# Shaping an antibody against a putative acyl carrier protein

Our target is a putative acyl carrier protein from Christensenella, possibly one domain of it. The site is a largely helical surface with acidic side chains beside a hydrophobic patch.

Target sequence: MFEKIVSILQEYSGEDKSLIVPEARLTADLGLNSLDVISIVVAFEDEFGVEISNEDLRTFQRVSDIEAYLEQHAARR

Starting antibody Fv: VH: EVKLQESGGGLVQPGGSLKLSCATSGFTFSDYRMYWVRQTPEKRLEWVAYINTDGSFTYYPDTVKGRFTISRDNAKNTLYLQMSRLKSEDTAMYYCARRGRFFPGSYWGQGTTVTVSS VL: DIVLTQSPSSLSASLGDTITITCHASQNIYILLSWYQQKPGNIPKLLIYKASNLETGVPSRFSGSGSGTGFTLTISSLQPEDIATYYCQQLYRKPRTFGGGTKLEIK

This is the structural model for those sequences.
Amino acid sequence: MFEKIVSILQEYSGEDKSLIVPEARLTADLGLNSLDVISIVVAFEDEFGVEISNEDLRTFQRVSDIEAYLEQHAARR
Amino acid sequence: EVKLQESGGGLVQPGGSLKLSCATSGFTFSDYRMYWVRQTPEKRLEWVAYINTDGSFTYYPDTVKGRFTISRDNAKNTLYLQMSRLKSEDTAMYYCARRGRFFPGSYWGQGTTVTVSS
Amino acid sequence: DIVLTQSPSSLSASLGDTITITCHASQNIYILLSWYQQKPGNIPKLLIYKASNLETGVPSRFSGSGSGTGFTLTISSLQPEDIATYYCQQLYRKPRTFGGGTKLEIK
């Protein structure tokens, strides 16, 4: 799961994989603006087969927030 | 370099079945989400099946749900579309496509024709 | 499903003209819209992704703009090779729906 998260985040941020760590902040550390985040959420929905509400999207501040959300929800196909 | 080659199209009667294949080369197939798009004789484009990198998630629009099954064999670098209970409105050119670097649609195959005669 | 309505459905223009094609989405899709070019006898080819980003190898006379529900493809300095049908596609919700196409002819 984490490898897929890193791969998607690298695709949209352009950052070195070594910077994409669980504690990394999406905006401040990875440089992702609000439109990038929407695109990334669509990519996560496509890969993990989840639906991510706007309310849940707003809770994502760090890479670890995404991982925790997907671990909770991606078991549902 | 990137190549997608569809095969398995043909003429089939309503209610019949076909299985399409898409042989791929020039990229690491298992890293890419894949999909099928069809183009009707009226030139309308319709997204008809989607599969993630390991096959654990698939999606179908209501027009084909329950009749079409997308699958992949990552060891053989091949994408499949099993079509059953075919209808005349399924007549189209069927393309396999690789999701692009940032969004889908960067690489399409040449297509294979499916004709469902009424 | 999100419906994309393209305008015009067909268009005839002269070499060197600048033309615009619009795509209206039935709901907010942010910038998650792509434009494709399909020349006669060929497969569709991606021109623009995320509303305004040119795909590699696409001439700079192609440009895209818009967000939300309204999007525009602009082709300046029309060339003979621009004879094609142009499609928009939204990538926000499944199914990833397409517009009905705009056929461009050079007179």

Every structure and outcome here is predicted, and none is measured. Antibody residues carry H: or L: for the heavy or light chain, while target residues have no prefix. Numbering runs sequentially along each chain. Each trial modifies the best design so far, initially the starting antibody.

## Trial 1: H:F102Y, H:F103Y, L:I31P

H:F102 rests against E11, H:F103 grazes Y12 and S39, and L:I31 meets L35. Can you tell me whether predicted binding gets worse or better with two tyrosines and a proline?

Most likely neither, so we keep the starting design. H:Y102 lies against Y12, H:Y103 has no lasting contact, and the proline still meets L35. H:R101 gains a hydrogen bond to the E11 backbone and L:K50 a salt bridge to D36, without evident benefit.

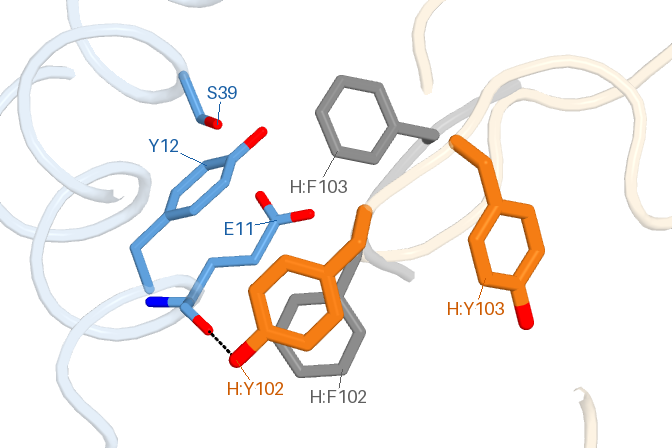
H:F102Y and H:F103Y near E11, Y12 and S39, with old side chains gray, new ones orange and target residues blue. In every panel, a dashed line is a polar contact in that particular model; the text follows the consensus of the predictions, so the two can differ.

## Trial 2: H:Y50R, L:L32N

H:Y50 lies against D46 and hydrogen-bonds to its backbone, while L:L32 touches S39. Tighter or looser binding with arginine and asparagine there?

Far looser, by prediction, and we drop both. No reliable bound arrangement emerges, so contacts cannot tell us why. Arginine may fit poorly where a ring sat, or asparagine may remove useful hydrophobic surface.

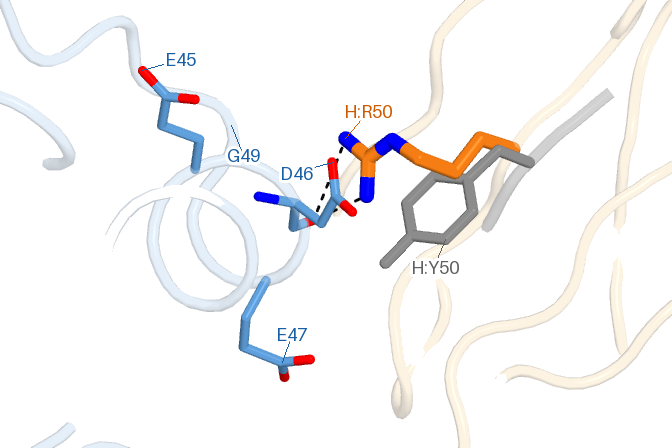
H:Y50R with E45, D46, E47 and G49.

## Trial 3: H:Y50H, H:T53H, L:I31L

H:Y50 holds D46, H:T53 hydrogen-bonds to E47, and L:I31 touches L35. How do two histidines and a leucine look for binding?

Unremarkable: predicted binding is about unchanged, and none is kept. The histidines preserve those contacts, and H:H53 also reaches K4. However, the leucine leaves L35, and salt bridges from H:R33 to E11 and H:D54 to K4 disappear. Gains and losses may cancel.

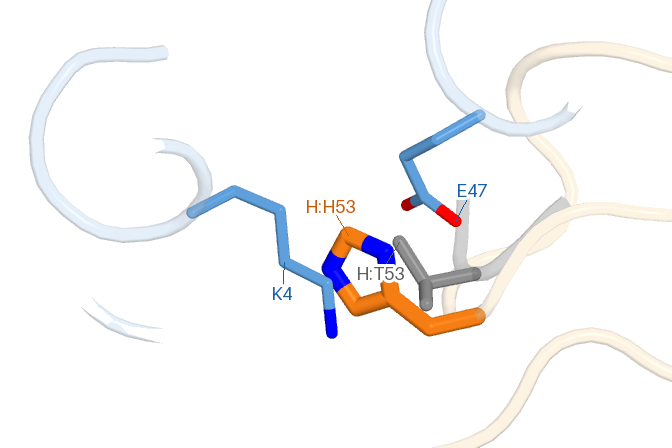
H:T53H beside K4 and E47.

## Trial 4: H:Y50H, H:S56R

Histidine again replaces the tyrosine at D46, and arginine replaces H:S56, which only brushes R77. Does this pair favour binding or disfavour it?

Favours it, in the prediction, and this becomes the best design so far. H:H50 keeps the bond to the D46 backbone, while H:R56 finds no regular partner. H:R99 takes over the E11 salt bridge from H:R33, which settles against D46. The smaller ring may let its neighbours rearrange, though neither change is tested alone.

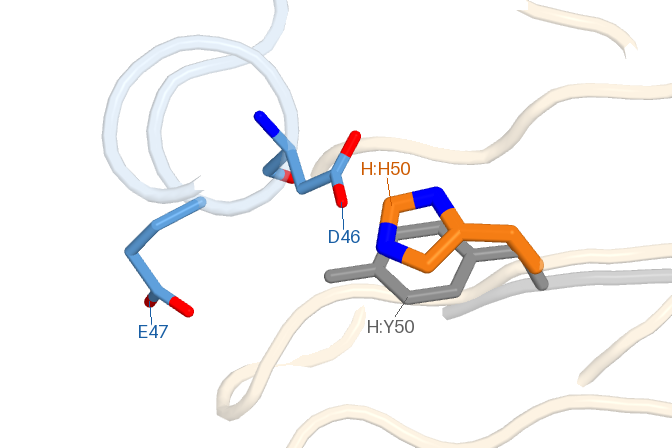
H:Y50H beside D46 and E47.

## Trial 5: H:F102N, L:L32Y, L:L91D

H:F102 now leans on Y12 and hydrogen-bonds to it through its own backbone. L:L32 touches S39, and L:L91 skims V42. Which direction does predicted affinity move with asparagine, tyrosine and aspartate?

Sharply downward, so all are discarded. H:N102 loses Y12. L:Y32 reaches I38 and the L35 backbone, but L:Y30 loses I38 and N54. Aspartate beside hydrophobic V42, on an acidic target, may add to the cost.

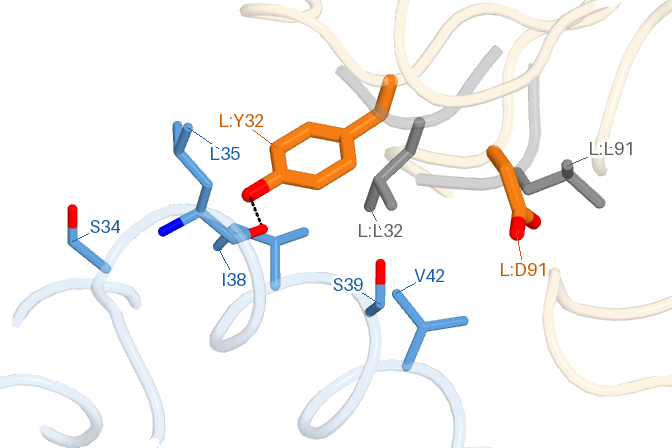
L:L32Y and L:L91D near L35, I38, S39 and V42.

## Trial 6: H:R56S, L:K94R, L:R96K

H:R56, which has no stable contact, reverts to serine. L:K94 and L:R96, both salt-bridged to D46, exchange residue types. What is the expected affinity change?

An increase, and we carry all three forward. Both bridges survive, and L:R94 adds a hydrogen bond to the E45 backbone. Arginine's broad, donor-rich tip can serve several oxygens at once, which plausibly helps. The arginine at H:56 appears dispensable.

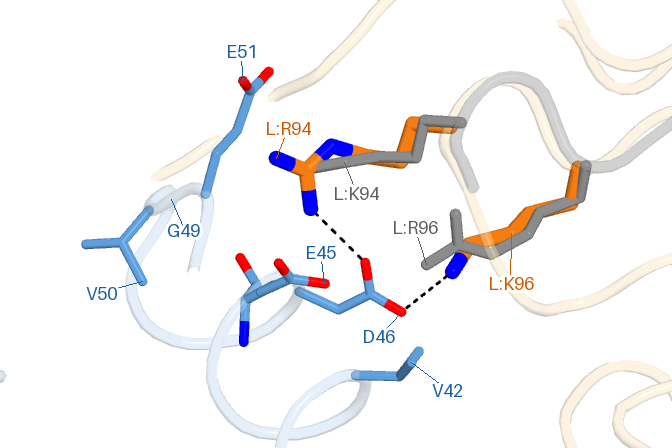
L:K94R and L:R96K near V42, E45, D46 and V50.

## Trial 7: H:R33M, L:Y30F, L:L32W

H:R33 lies across D46 and E47, forming a salt bridge with the latter. L:Y30 touches I38 and hydrogen-bonds to N54, while L:L32 grazes I38, S39 and V42. Does predicted binding get worse or better with methionine, phenylalanine and tryptophan?

Much worse, most likely, and we keep none. Methionine and phenylalanine preserve the packing but lose the salt bridge and the hydrogen bond. Tryptophan presses against S39 and V42, while L:I31 loses L35. Added bulk apparently cannot replace the polar contacts.

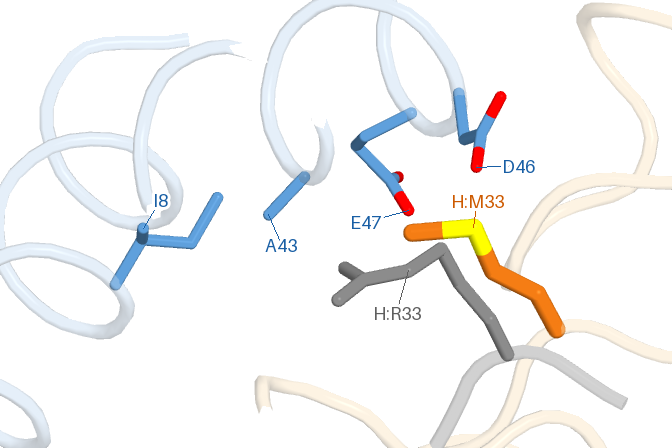
H:R33M among I8, A43, D46 and E47.

## Trial 8: H:F102G, H:S106D, L:R93K

H:F102 rests on Y12, H:S106 has no regular partner, and L:R93 pairs with E45. Tighter or looser binding with glycine, aspartate and lysine?

Tighter, as modelled, so all three stay. Glycine hardly reaches Y12, aspartate makes no lasting contact, and lysine keeps the E45 bridge. H:R99 switches from E11 to D46. The ring at H:102 is evidently not essential, and glycine might let the loop relax, but the contacts do not single out a cause.

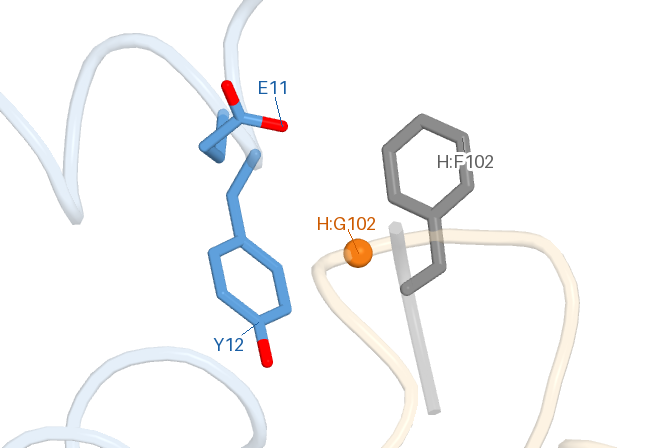
H:F102G near E11 and Y12.

## Trial 9: H:N52G, H:G100S, L:Y92A

H:N52 hydrogen-bonds to the E47 backbone, H:G100 has no stable contact, and L:Y92 covers V42 while bonding to N54. How do glycine, serine and alanine look for binding?

Poor; predicted binding deteriorates, and we leave them behind. Both hydrogen bonds vanish, alanine scarcely reaches V42, and the serine only brushes E11. Trimming two engaged side chains probably explains the loss.

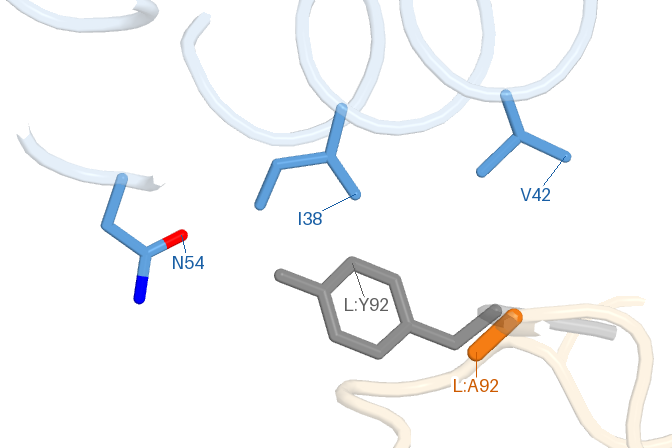
L:Y92A near I38, V42 and N54.

## Trial 10: H:R33Y, L:R94H

H:R33 forms a salt bridge with E47, and L:R94 holds D46 and the E45 backbone. Does replacing them with tyrosine and histidine favour binding or disfavour it?

Disfavours it, the prediction says, so the arginines stay. Hydrogen bonds replace both salt bridges, the E45 backbone bond goes, and H:T53 loses its bonds to E47. These carboxylates seem to prefer positively charged partners.

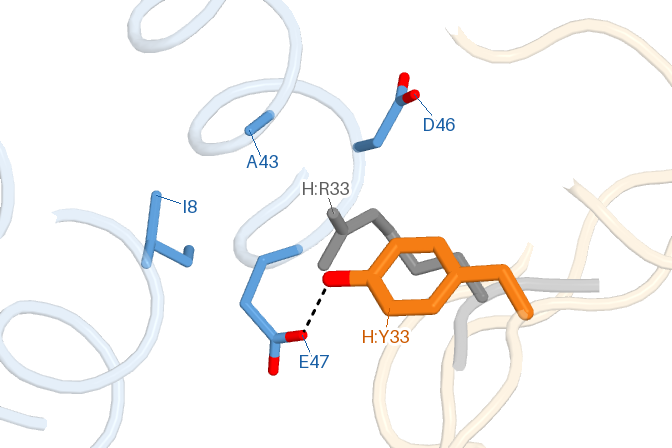
H:R33Y with I8, A43, D46 and E47.

## Trial 11: H:Y35N

H:Y35 has no persistent contact with the target. Which direction does predicted affinity move with asparagine?

Nowhere much, and we retain tyrosine. Asparagine does not engage the target either, which suggests this position contributes little directly.

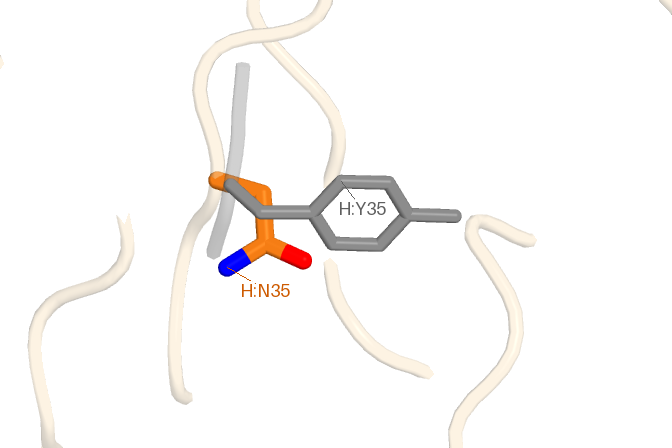
H:Y35N, with no target residue close enough to draw.

## Trial 12: H:H50S, H:R101F, L:L32S

H:H50 holds D46, H:R101 forms a salt bridge with E11, and L:L32 lightly touches I38, S39 and V42. What is the expected affinity change with serine, phenylalanine and serine?

A large decrease, so none is adopted. Neither serine maintains contact, and phenylalanine lies against E11 without a charge to pair with it. Losses in separate parts of the interface probably add up.

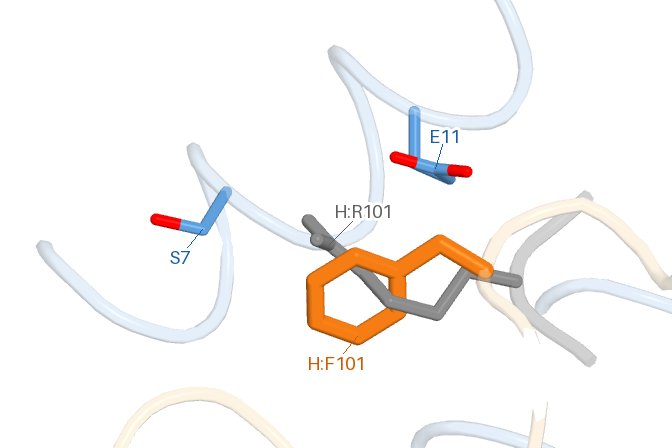
H:R101F near S7 and E11.

## Trial 13: H:P104R

H:P104 makes no lasting contact with the target. Can you tell me whether predicted binding gets worse or better with arginine?

Better, most likely, and this becomes the best design so far. The arginine has no stable contact either, but H:R101 gains a hydrogen bond to S7. Here a single change earns the credit. Removing proline may reshape the loop, or the added charge may attract the acidic target from a distance.

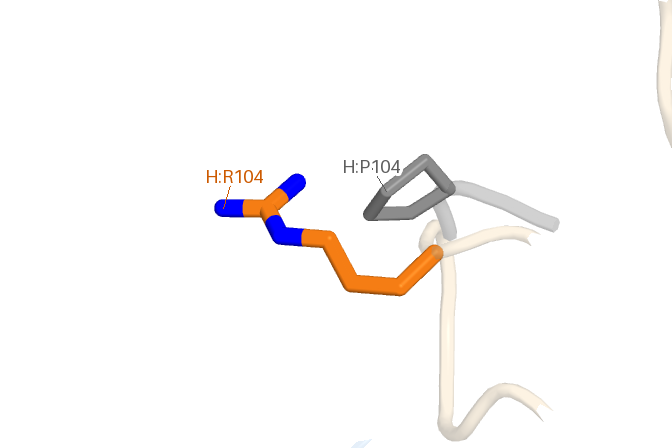
H:P104R, with no target residue near enough to show.

## Trial 14: H:R33K, H:T53N, L:Y30S

H:R33 spans A43, D46 and E47, and H:T53 hydrogen-bonds to K4 and E47. L:Y30 covers L35 and I38 and bonds to N54. Tighter or looser binding with lysine, asparagine and serine?

Much looser, as computed, and we discard them. Lysine keeps the E47 bridge but loses A43, asparagine gives up the threonine's hydrogen bonds, and serine retains only I38. Preserving charge seems insufficient when so much else is lost.

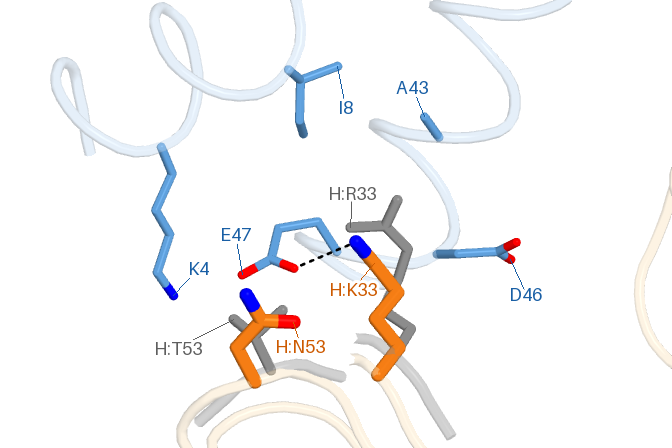
H:R33K and H:T53N near K4, A43, D46 and E47.

## Trial 15: H:R33S, L:Y30F, L:L32F

Again H:R33 pairs with E47, L:Y30 bonds to N54, and L:L32 skims I38, S39 and V42. How do a serine and two phenylalanines look for binding?

Poor; predicted binding weakens, and none is kept. Serine disengages, and L:F30 loses L35 and N54. L:F32 settles against I38 and S39, and H:F103 against S39 and V42, but this packing apparently fails to compensate.

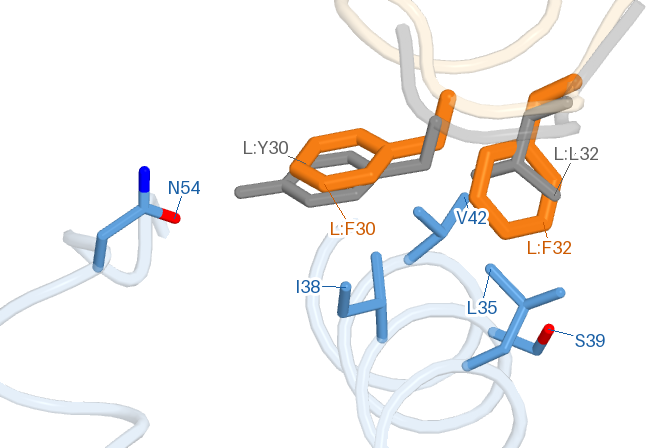
L:L32F and L:Y30F near L35, I38, S39, V42 and N54.

## What this target wants from a binder

The best design overall comes from trial 13 and is predicted to bind far better than the start, with a confidently modelled interface. It carries H:Y50H, H:F102G, H:P104R, H:S106D, L:R93K, L:K94R and L:R96K.

Final sequence: VH: EVKLQESGGGLVQPGGSLKLSCATSGFTFSDYRMYWVRQTPEKRLEWVAHINTDGSFTYYPDTVKGRFTISRDNAKNTLYLQMSRLKSEDTAMYYCARRGRGFRGDYWGQGTTVTVSS VL: DIVLTQSPSSLSASLGDTITITCHASQNIYILLSWYQQKPGNIPKLLIYKASNLETGVPSRFSGSGSGTGFTLTISSLQPEDIATYYCQQLYKRPKTFGGGTKLEIK

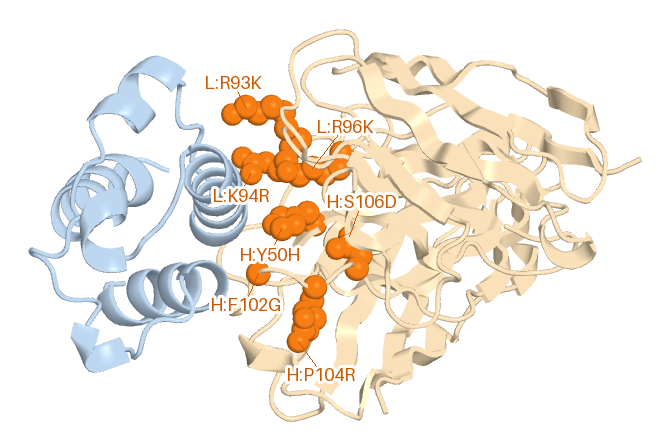
The final complex, with the target pale blue, the binder pale orange and side chains that differ from the start as orange spheres.

The predictions favour positive charges and hydrogen-bond donors around the acidic run of E45, D46 and E47. L:K93 pairs with E45, L:R94 and L:K96 with D46, and H:R33 with E47, while H:R101 serves E11 on another helix. Histidine at H:50, asparagine at H:52 and threonine at H:53 add close packing and hydrogen bonds.

On the hydrophobic patch of L35, I38 and V42, the predictions favour tyrosines at L:30 and L:92, with L:I31 alongside. L:Y30 also bonds to N54, which phenylalanine cannot do. In the third heavy-chain loop, they favour arginine at H:104 and accept glycine at H:102, though neither grips the target.

They argue against shortening these engaged side chains, neutralising the salt bridges, or assuming that arginine fits anywhere near an acid. Every trial replacing H:R33, L:Y30 or L:L32 loses predicted affinity, so those residues look safest left alone, although each replacement comes with other changes and its individual cost remains unknown.